# Substitutions in a minibinder for a hydrogenase maturation protease

The target is a hydrogenase maturation protease from Betaproteobacteria.

Target sequence: MSSKVAPLLVFGWGNPGRGDDALGPLLVEQLAGRAQARRLECLTDFQLQVEHALDLVGRERVLFVDAAIGLQTPFAVSTVVPAPVAGFTTHALAPEALLQVYRDLERAEPPPCTLLAIRAQRFELGEAPGEQALTDLALALAWAMEWARLPEEIPA

Starting binder: MKISELRRVLRGLTPRVFALHYQFRGAMAAYAATGDEAYRRRAEELRREIDHLLRIMARLRRELLRKLIARAAARAAGIPPSDDDDQ

Predicted starting complex, target first:
């Protein structure tokens, strides 16, 4: 609560070398092109890592962005709550596990966190995202801009 | 290394890995378009470079995790922060 960080954090993850797994980082990249850094910080990585719990400190609210298999809609939005789905590790974490890491390290409740899951189908190594995924990304981006209260005036 | 320094190094390495993955995707696309094995060999070089960098980052993350756990334990026990924690 004493940090001079931007009040909003968007964290998108995925492997841009594996088709639709690029959707998280790609959404974040497009948001970053529209945001003022003092209000919104945008971070990306291949996966959530334990040290990212520290990036949650001092935030008013956080948006996690990921590609998901099995969605029947272009994207889905859910609340993230801490859950001990995995112990401390240097391996990839689910957002719920990351929030539990936050609680363990900071001895405090994390800020409100939302997961934006973007419908994904293709994860082939060496491929770009498919056309459906990019269409779904555009819809998810519009939602994320509203979450961050950004204007939609400038296309990526 | 201090917690802040480890975080900074890891944060600085992440864009390098992204750049390598984008180059990997480009090489695979060129191989798919041309059939030229030089692009496939380039993609394999990039994967090896990615793997090497990820191993370095994993070592740094293990050290960072160890320090974070120690800091959290010290805080829970009321022990004053160390130099590792001051940043």
């Amino acid at each position: 609560m004493s940090s001079k960080v931007a009040p909003l954090l968007v964290f998108g993850w995925g492997n841009p070398g594996r088709g639709d797994d690029a959707l998280g980082p790609l959404l974040v990249e497009q948001l970053a092109g529209r945001a003022q850094a003092r209000r919104l910080e945008c971070l990306t990585d291949f996966q959530l890592q334990v040290e990212h719990a520290l990036d949650l400190v001092g935030r008013e609210r956080v948006l996690f962005v990921d590609a998901a298999i099995g969605l029947q809609t272009p994207f889905a939005v859910s609340t993230v709550v801490p859950a001990p789905v995995a112990g401390f590790t240097t391996h990839a974490l689910a957002p719920e596990a990351l929030l539990q890491v936050y609680r363990d390290l900071e001895r405090a409740e994390p800020p409100p966190c939302t997961l934006l899951a973007i419908r994904a189908q293709r994860f082939e190594l060496g491929e770009a995202p498919g056309e459906q995924a990019l269409t779904d990304l555009a819809l998810a981006l519009a939602w994320a801009m509203e979450w961050a209260r950004l204007p939609e005036e400038i296309p990526a | 290394m201090k917690i802040s320094e480890l975080r900074r190094v890891l944060r600085g390495l992440t864009p390098r890995v992204f750049a390598l993955h984008y180059q990997f995707r480009g090489a695979m696309a060129a191989y798919a378009a041309t059939g030229d094995e030089a692009y496939r060999r380039r993609a394999e070089e990039l994967r090896r470079e990615i793997d090497h960098l990820l191993r370095i980052m994993a070592r740094l993350r293990r050290e960072l995790l160890r320090k974070l756990i120690a800091r959290a334990a010290a805080r829970a026990a009321g022990i004053p922060p160390s130099d590792d924690d001051d940043q």

All structures and outcomes here come from computer prediction, and none has been confirmed by experiment.

## Helix 1 and the target's G126 loop

Round 1 makes A32R in the binder's helix 1, where the alanine has no stable contact with the target. Computed binding goes up. R32 forms a hydrogen bond to the backbone of target G126, probably because arginine can span a gap that alanine cannot. The substitution joins the best design so far.

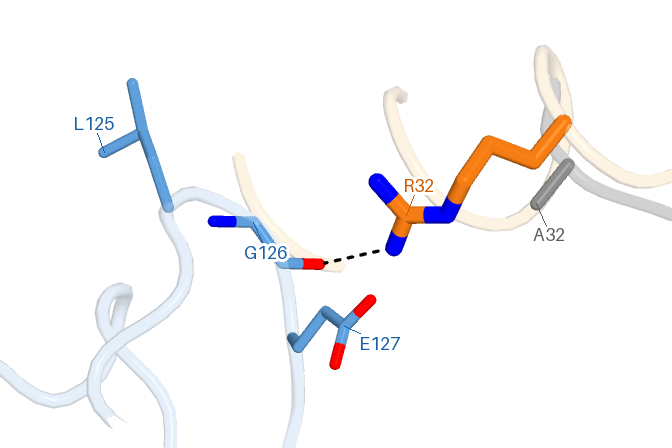
A32R near target L125, G126 and E127, with the old side chain gray, the new one orange and target residues blue. Dashes in these pictures mark polar contacts in a single prediction; the text counts only contacts that most of the models share.

Round 2 tries R25I on the same helix. The arginine hydrogen-bonds to the backbone of target P16 and lies against G17, G126, E127 and A128. The variant is predicted to bind worse, so R25 stays. Isoleucine keeps only G17 and G126, apparently lacking the reach and the hydrogen-bond donors to tie these target loops together.

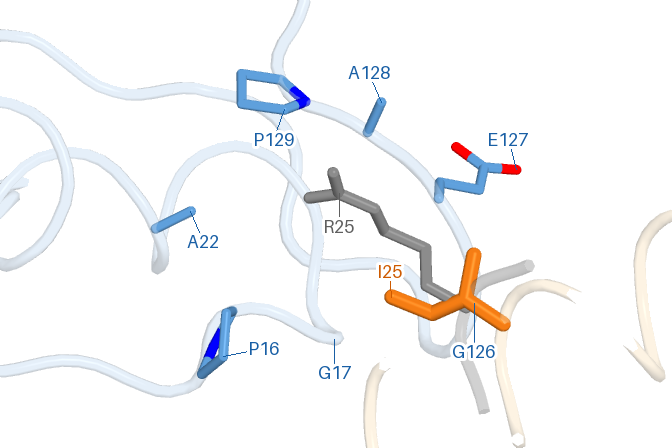
R25I among target P16, G17, G126, E127 and A128.

## Helix 2 and the target helices

In round 3, A76W replaces a helix 2 alanine that only grazes target R107. Computed binding hardly moves. The tryptophan does rest against R107, but a contact at this edge seems to add little, and it is not kept.

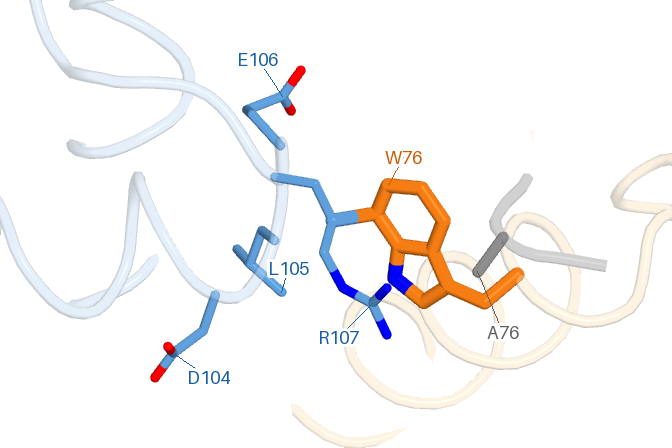
A76W beside target L105, E106 and R107.

Round 4 pairs R61M with A72K. Binder R61 forms salt bridges with target D45 and E51 and touches Q49, while A72 sits against target L105. The result is far less likely to bind, by the model, and both are dropped. M61 still touches Q49 and E51 but has no charge for salt bridges. K72 trades L105 for target F88 and a salt bridge with D104, and binder L68 loses target L54 and L105. Leaving the acidic pair without its partner is a plausible cause, though either substitution could contribute.

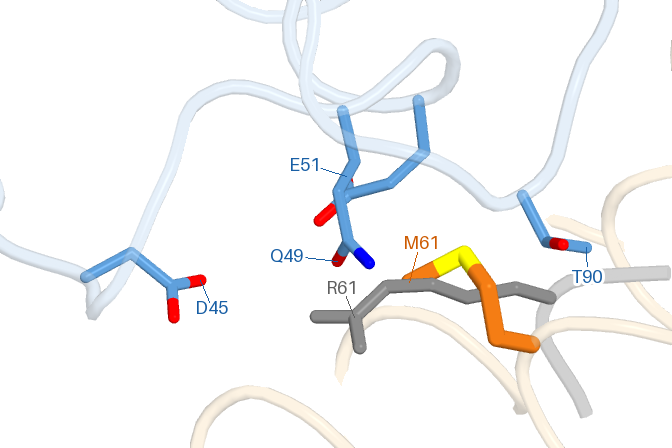
R61M with target D45, Q49 and E51.

Round 5 combines I3M, at a helix 1 position with no lasting target contact, and L68K, whose leucine nestles against target L54 and L105. Computed binding goes down sharply, and neither is kept. The binder cannot be placed reliably, so there are no new contacts to read. A charge forced against leucines would be unfavorable, which makes L68K the likelier cause, but it is not tested alone.

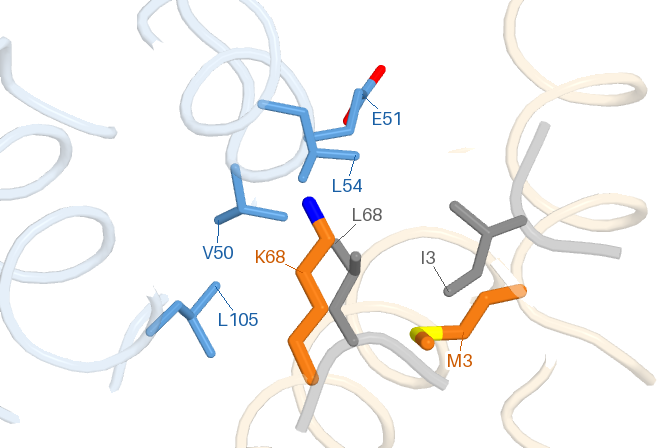
L68K and I3M, with target V50, E51, L54 and L105.

## Both helices, from target P16 to R107

Round 6 makes H21F and L65H. In helix 1, H21 hydrogen-bonds to target N15 and touches P16 and F46; in helix 2, L65 leans on target V50. This design is predicted to bind better and becomes the best design so far. F21 gives up the hydrogen bond but covers N15, P16, G17 and F46. H65 keeps V50 and adds a hydrogen bond to target E51, which binder L68 now touches too. Broader nonpolar packing and the new polar link may both help, and the credit cannot be divided.

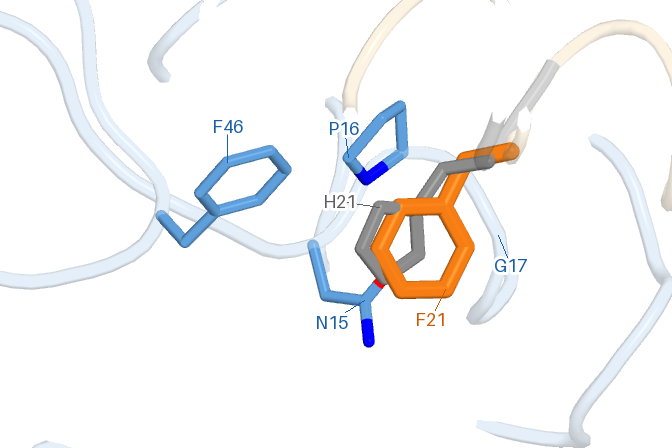
H21F against target N15, P16, G17 and F46.

Round 7 changes two helix 1 arginines with R11I and R25E. R11 has a salt bridge with target D55, and R25 links the P16 backbone to the G126 loop. By the model, the variant is much less likely to bind, and both arginines stay. I11 loses steady contact with the target. E25 touches E127 and A128 and hydrogen-bonds to the A128 backbone, but lets go of P16, G17 and G126. Binder R7 picks up target E51. The lost links, along with a negative charge beside E127, probably explain the drop.

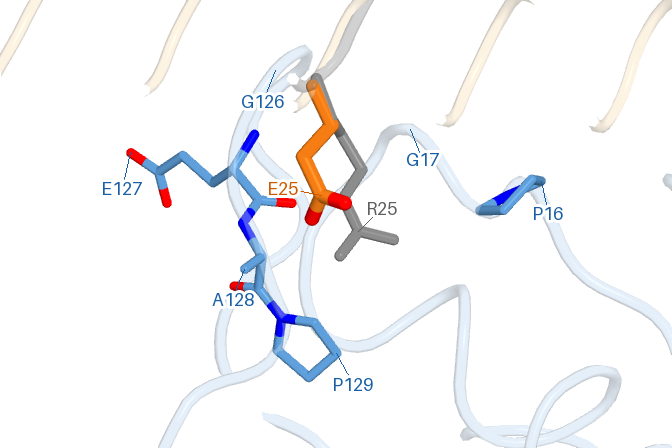
R25E near target P16, G17, E127 and A128.

Round 8 tests R47H and L68I, both in helix 2. R47 just brushes target L125, and L68 contacts target E51 and L54. The prediction is about the same, so neither is carried forward. H47 remains as marginal as the arginine, while I68 keeps E51 and L54 and also reaches L105. A similarly sized hydrophobic side chain seems able to do the leucine's job.

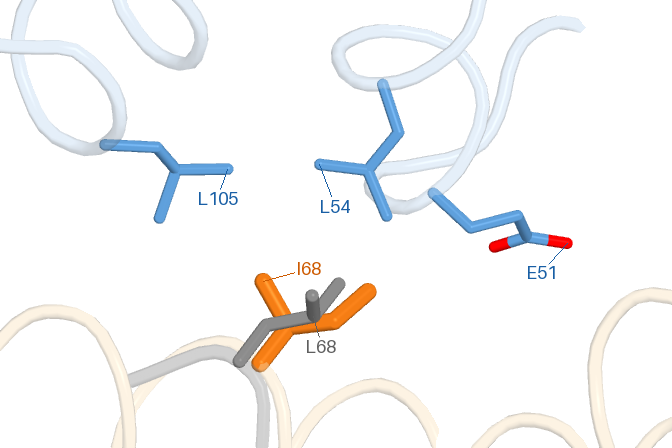
L68I with target E51, L54 and L105.

In round 9, F21Y alters the ring lying over target N15, P16, G17 and F46, and L64N replaces a helix 2 leucine resting on target E51. Computed binding is essentially unchanged, and the pair is set aside. Y21 keeps the packing and adds a hydrogen bond to N15, whereas N64 nearly leaves E51. Binder L68 gains target V50 and R75 gains R107, while A72 loses L105. Gains and losses may cancel, or each may be small.

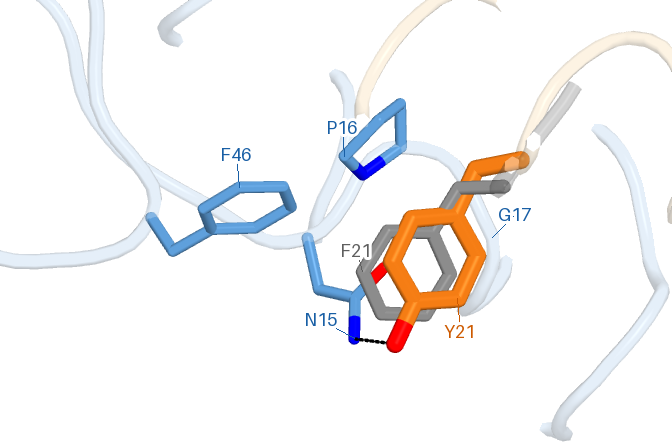
F21Y over target N15, P16, G17 and F46.

Round 10 brings F18Y and Y22E to helix 1. F18 sits among target P16, P25, D45 and F46, and Y22 covers P16. The design is predicted to bind worse, and both are discarded. Y18 keeps its neighbors, adds T44 and hydrogen-bonds to the backbone of G14 and D45, and binder T14 gains a hydrogen bond to D45. However, E22 has no stable contact, and F21 slips off P16. Uncovering that proline may cost more than the hydrogen bonds return, though the two substitutions are not separated.

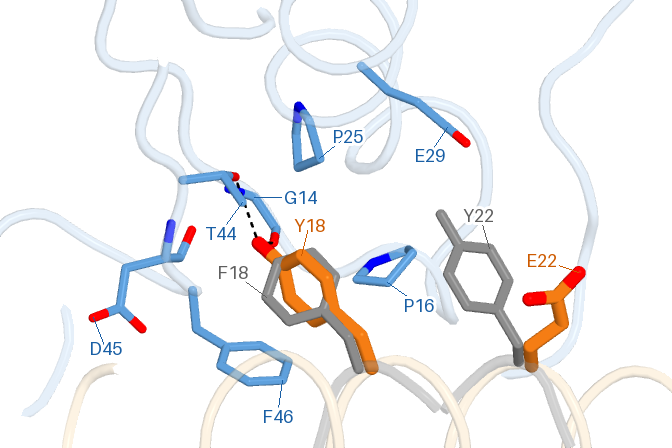
F18Y and Y22E around target G14, P16, P25, D45 and F46.

Round 11 applies F21L to the ring over target N15, P16, G17 and F46, and R75P to a helix 2 arginine that forms a salt bridge with target E106. The variant is about as likely to bind, by the model, and is not adopted. L21 retains only P16 and F46, and P75 touches R107 instead of E106. Helix 2 rearranges its contacts: L68 swaps target L54 for V50, A72 swaps L105 for a backbone hydrogen bond to R107, and R61 loses packing on E51. This suggests that position 21 need not be aromatic and that the E106 salt bridge is dispensable.

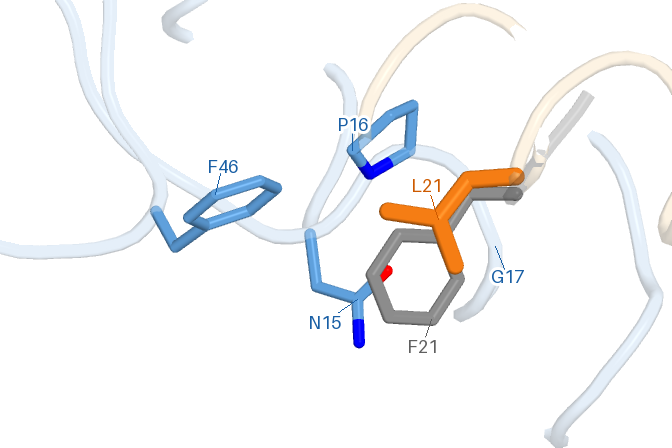
F21L beside target N15, P16, G17 and F46.

## Around target D45, F46, E51 and L54

Round 12 makes T14V, where the helix 1 threonine lies against target D45, and Q87V, at a C-terminal residue with no consistent target contact. Computed binding goes up, and both enter the best design so far. V14 still touches D45, and V87 settles against target L54. The tail may be supplying useful hydrophobic contact, or the methyl replacing threonine's hydroxyl may fit better; neither is tested alone.

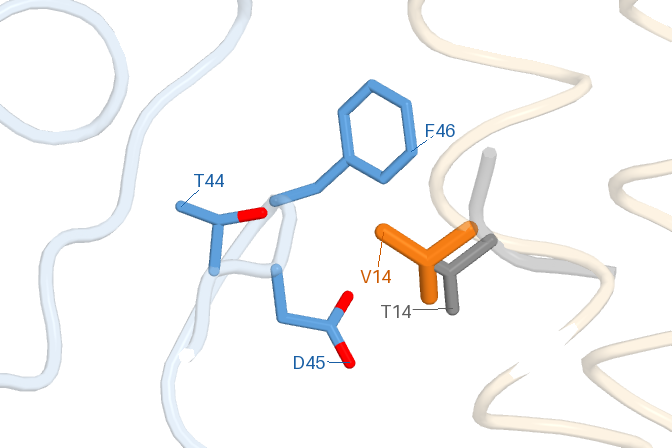
T14V next to target T44, D45 and F46.

Round 13 tries L64K at the helix 2 leucine that rests on target E51. The variant is predicted to bind far worse, so L64 stays. K64 touches E51 without forming a salt bridge, and binder H65 loses its hydrogen bond to that glutamate. Since asparagine was tolerated here in round 9, losing the leucine is unlikely to be the whole reason. A long, positive side chain may disturb the way R61 and H65 meet E51.

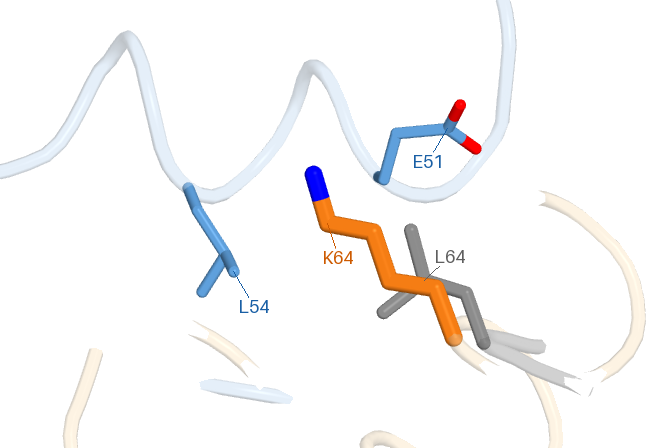
L64K beside target E51 and L54.

Round 14 enlarges a helix 1 residue touching target F46, with V17L. Computed binding stays about level, and the valine is retained. L17 also touches F46, as the binder's own L54 now does, and binder L68 reaches target L105. Valine appears to provide enough hydrophobic surface already.

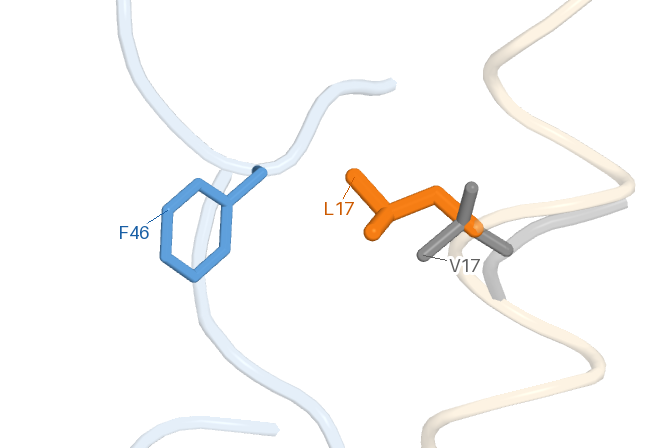
V17L against target F46.

## The flanks, at target P16, L54 and L125

Round 15 joins Y22F, at the tyrosine covering target P16, with L68A, at the leucine against target E51 and L54. The design is less likely to bind, by the model, and neither is kept. F22 remains on P16, but A68 loses both partners and only skims L105, while binder H65 adds packing on E51. The gap left by alanine is the more likely cause, although the missing tyrosine hydroxyl could matter too.

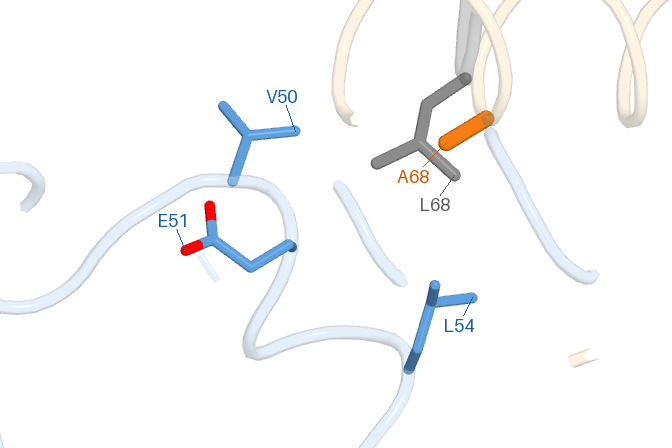
L68A near target V50, E51 and L54.

Round 16 makes R7E and F24M in helix 1. R7 lies on target L54 and forms a salt bridge with D55, and F24 rests against target L125 and G126. Computed binding goes down, and both are dropped. The binder takes a different pose, with E7 off the target and M24 touching D104. Repulsion from D55, loss of the ring at L125, or both could have displaced it.

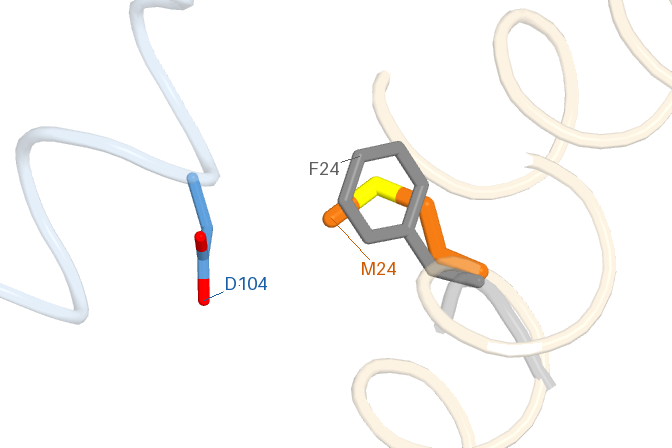
F24M with target D104, with the old binder laid onto the new pose.

## The resulting design

The best design overall comes from round 12. It carries T14V, H21F, A32R, L65H and Q87V, has a confidently modelled interface, and is predicted to bind far better than the starting binder.

Final binder: MKISELRRVLRGLVPRVFALFYQFRGAMAAYRATGDEAYRRRAEELRREIDHLLRIMARLRRELHRKLIARAAARAAGIPPSDDDDV

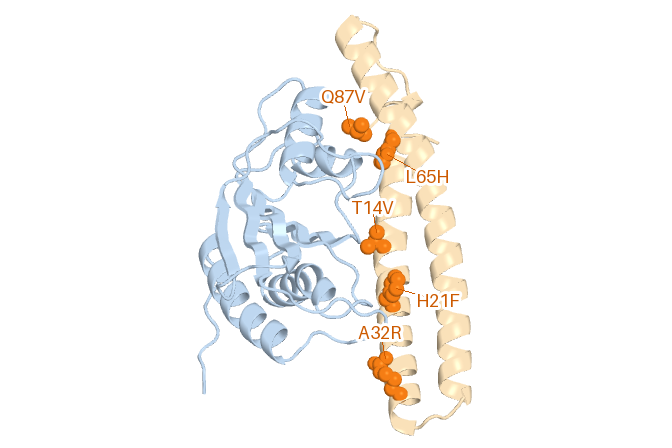
The whole final complex, with the target pale blue, the binder pale orange and the side chains that differ from the start as orange spheres.

## What this target wants from a binder

The predictions favor nonpolar cover over target P16 and F46, supplied by binder positions 17, 18, 21 and 22. Valine or leucine serves at 17, phenylalanine, tyrosine or leucine appears workable at 21, and F18 and Y22 are best left in place. Along the target's G126 loop, they favor F24 and M28 for packing, with arginines at 25 and 32 reaching the backbone of P16 and G126. These arginines have the clearest support, because each position was tested alone.

On the other side, the favored design meets target D55 with R7 and R11, and target D45 and E51 with R61, helped at E51 by H65. Position 68 suits leucine or isoleucine against target L54. Valines at 14 and 87 are favored as a pair.

The predictions argue against isoleucine at 25 and lysine at 64, even though that lysine sits beside a glutamate. With less certainty, since the substitutions came in pairs, they disfavor removing the arginines at 7, 11 or 61, placing glutamate at 7, 22 or 25, and putting lysine or alanine at 68. Extra bulk at 76 brings no predicted gain.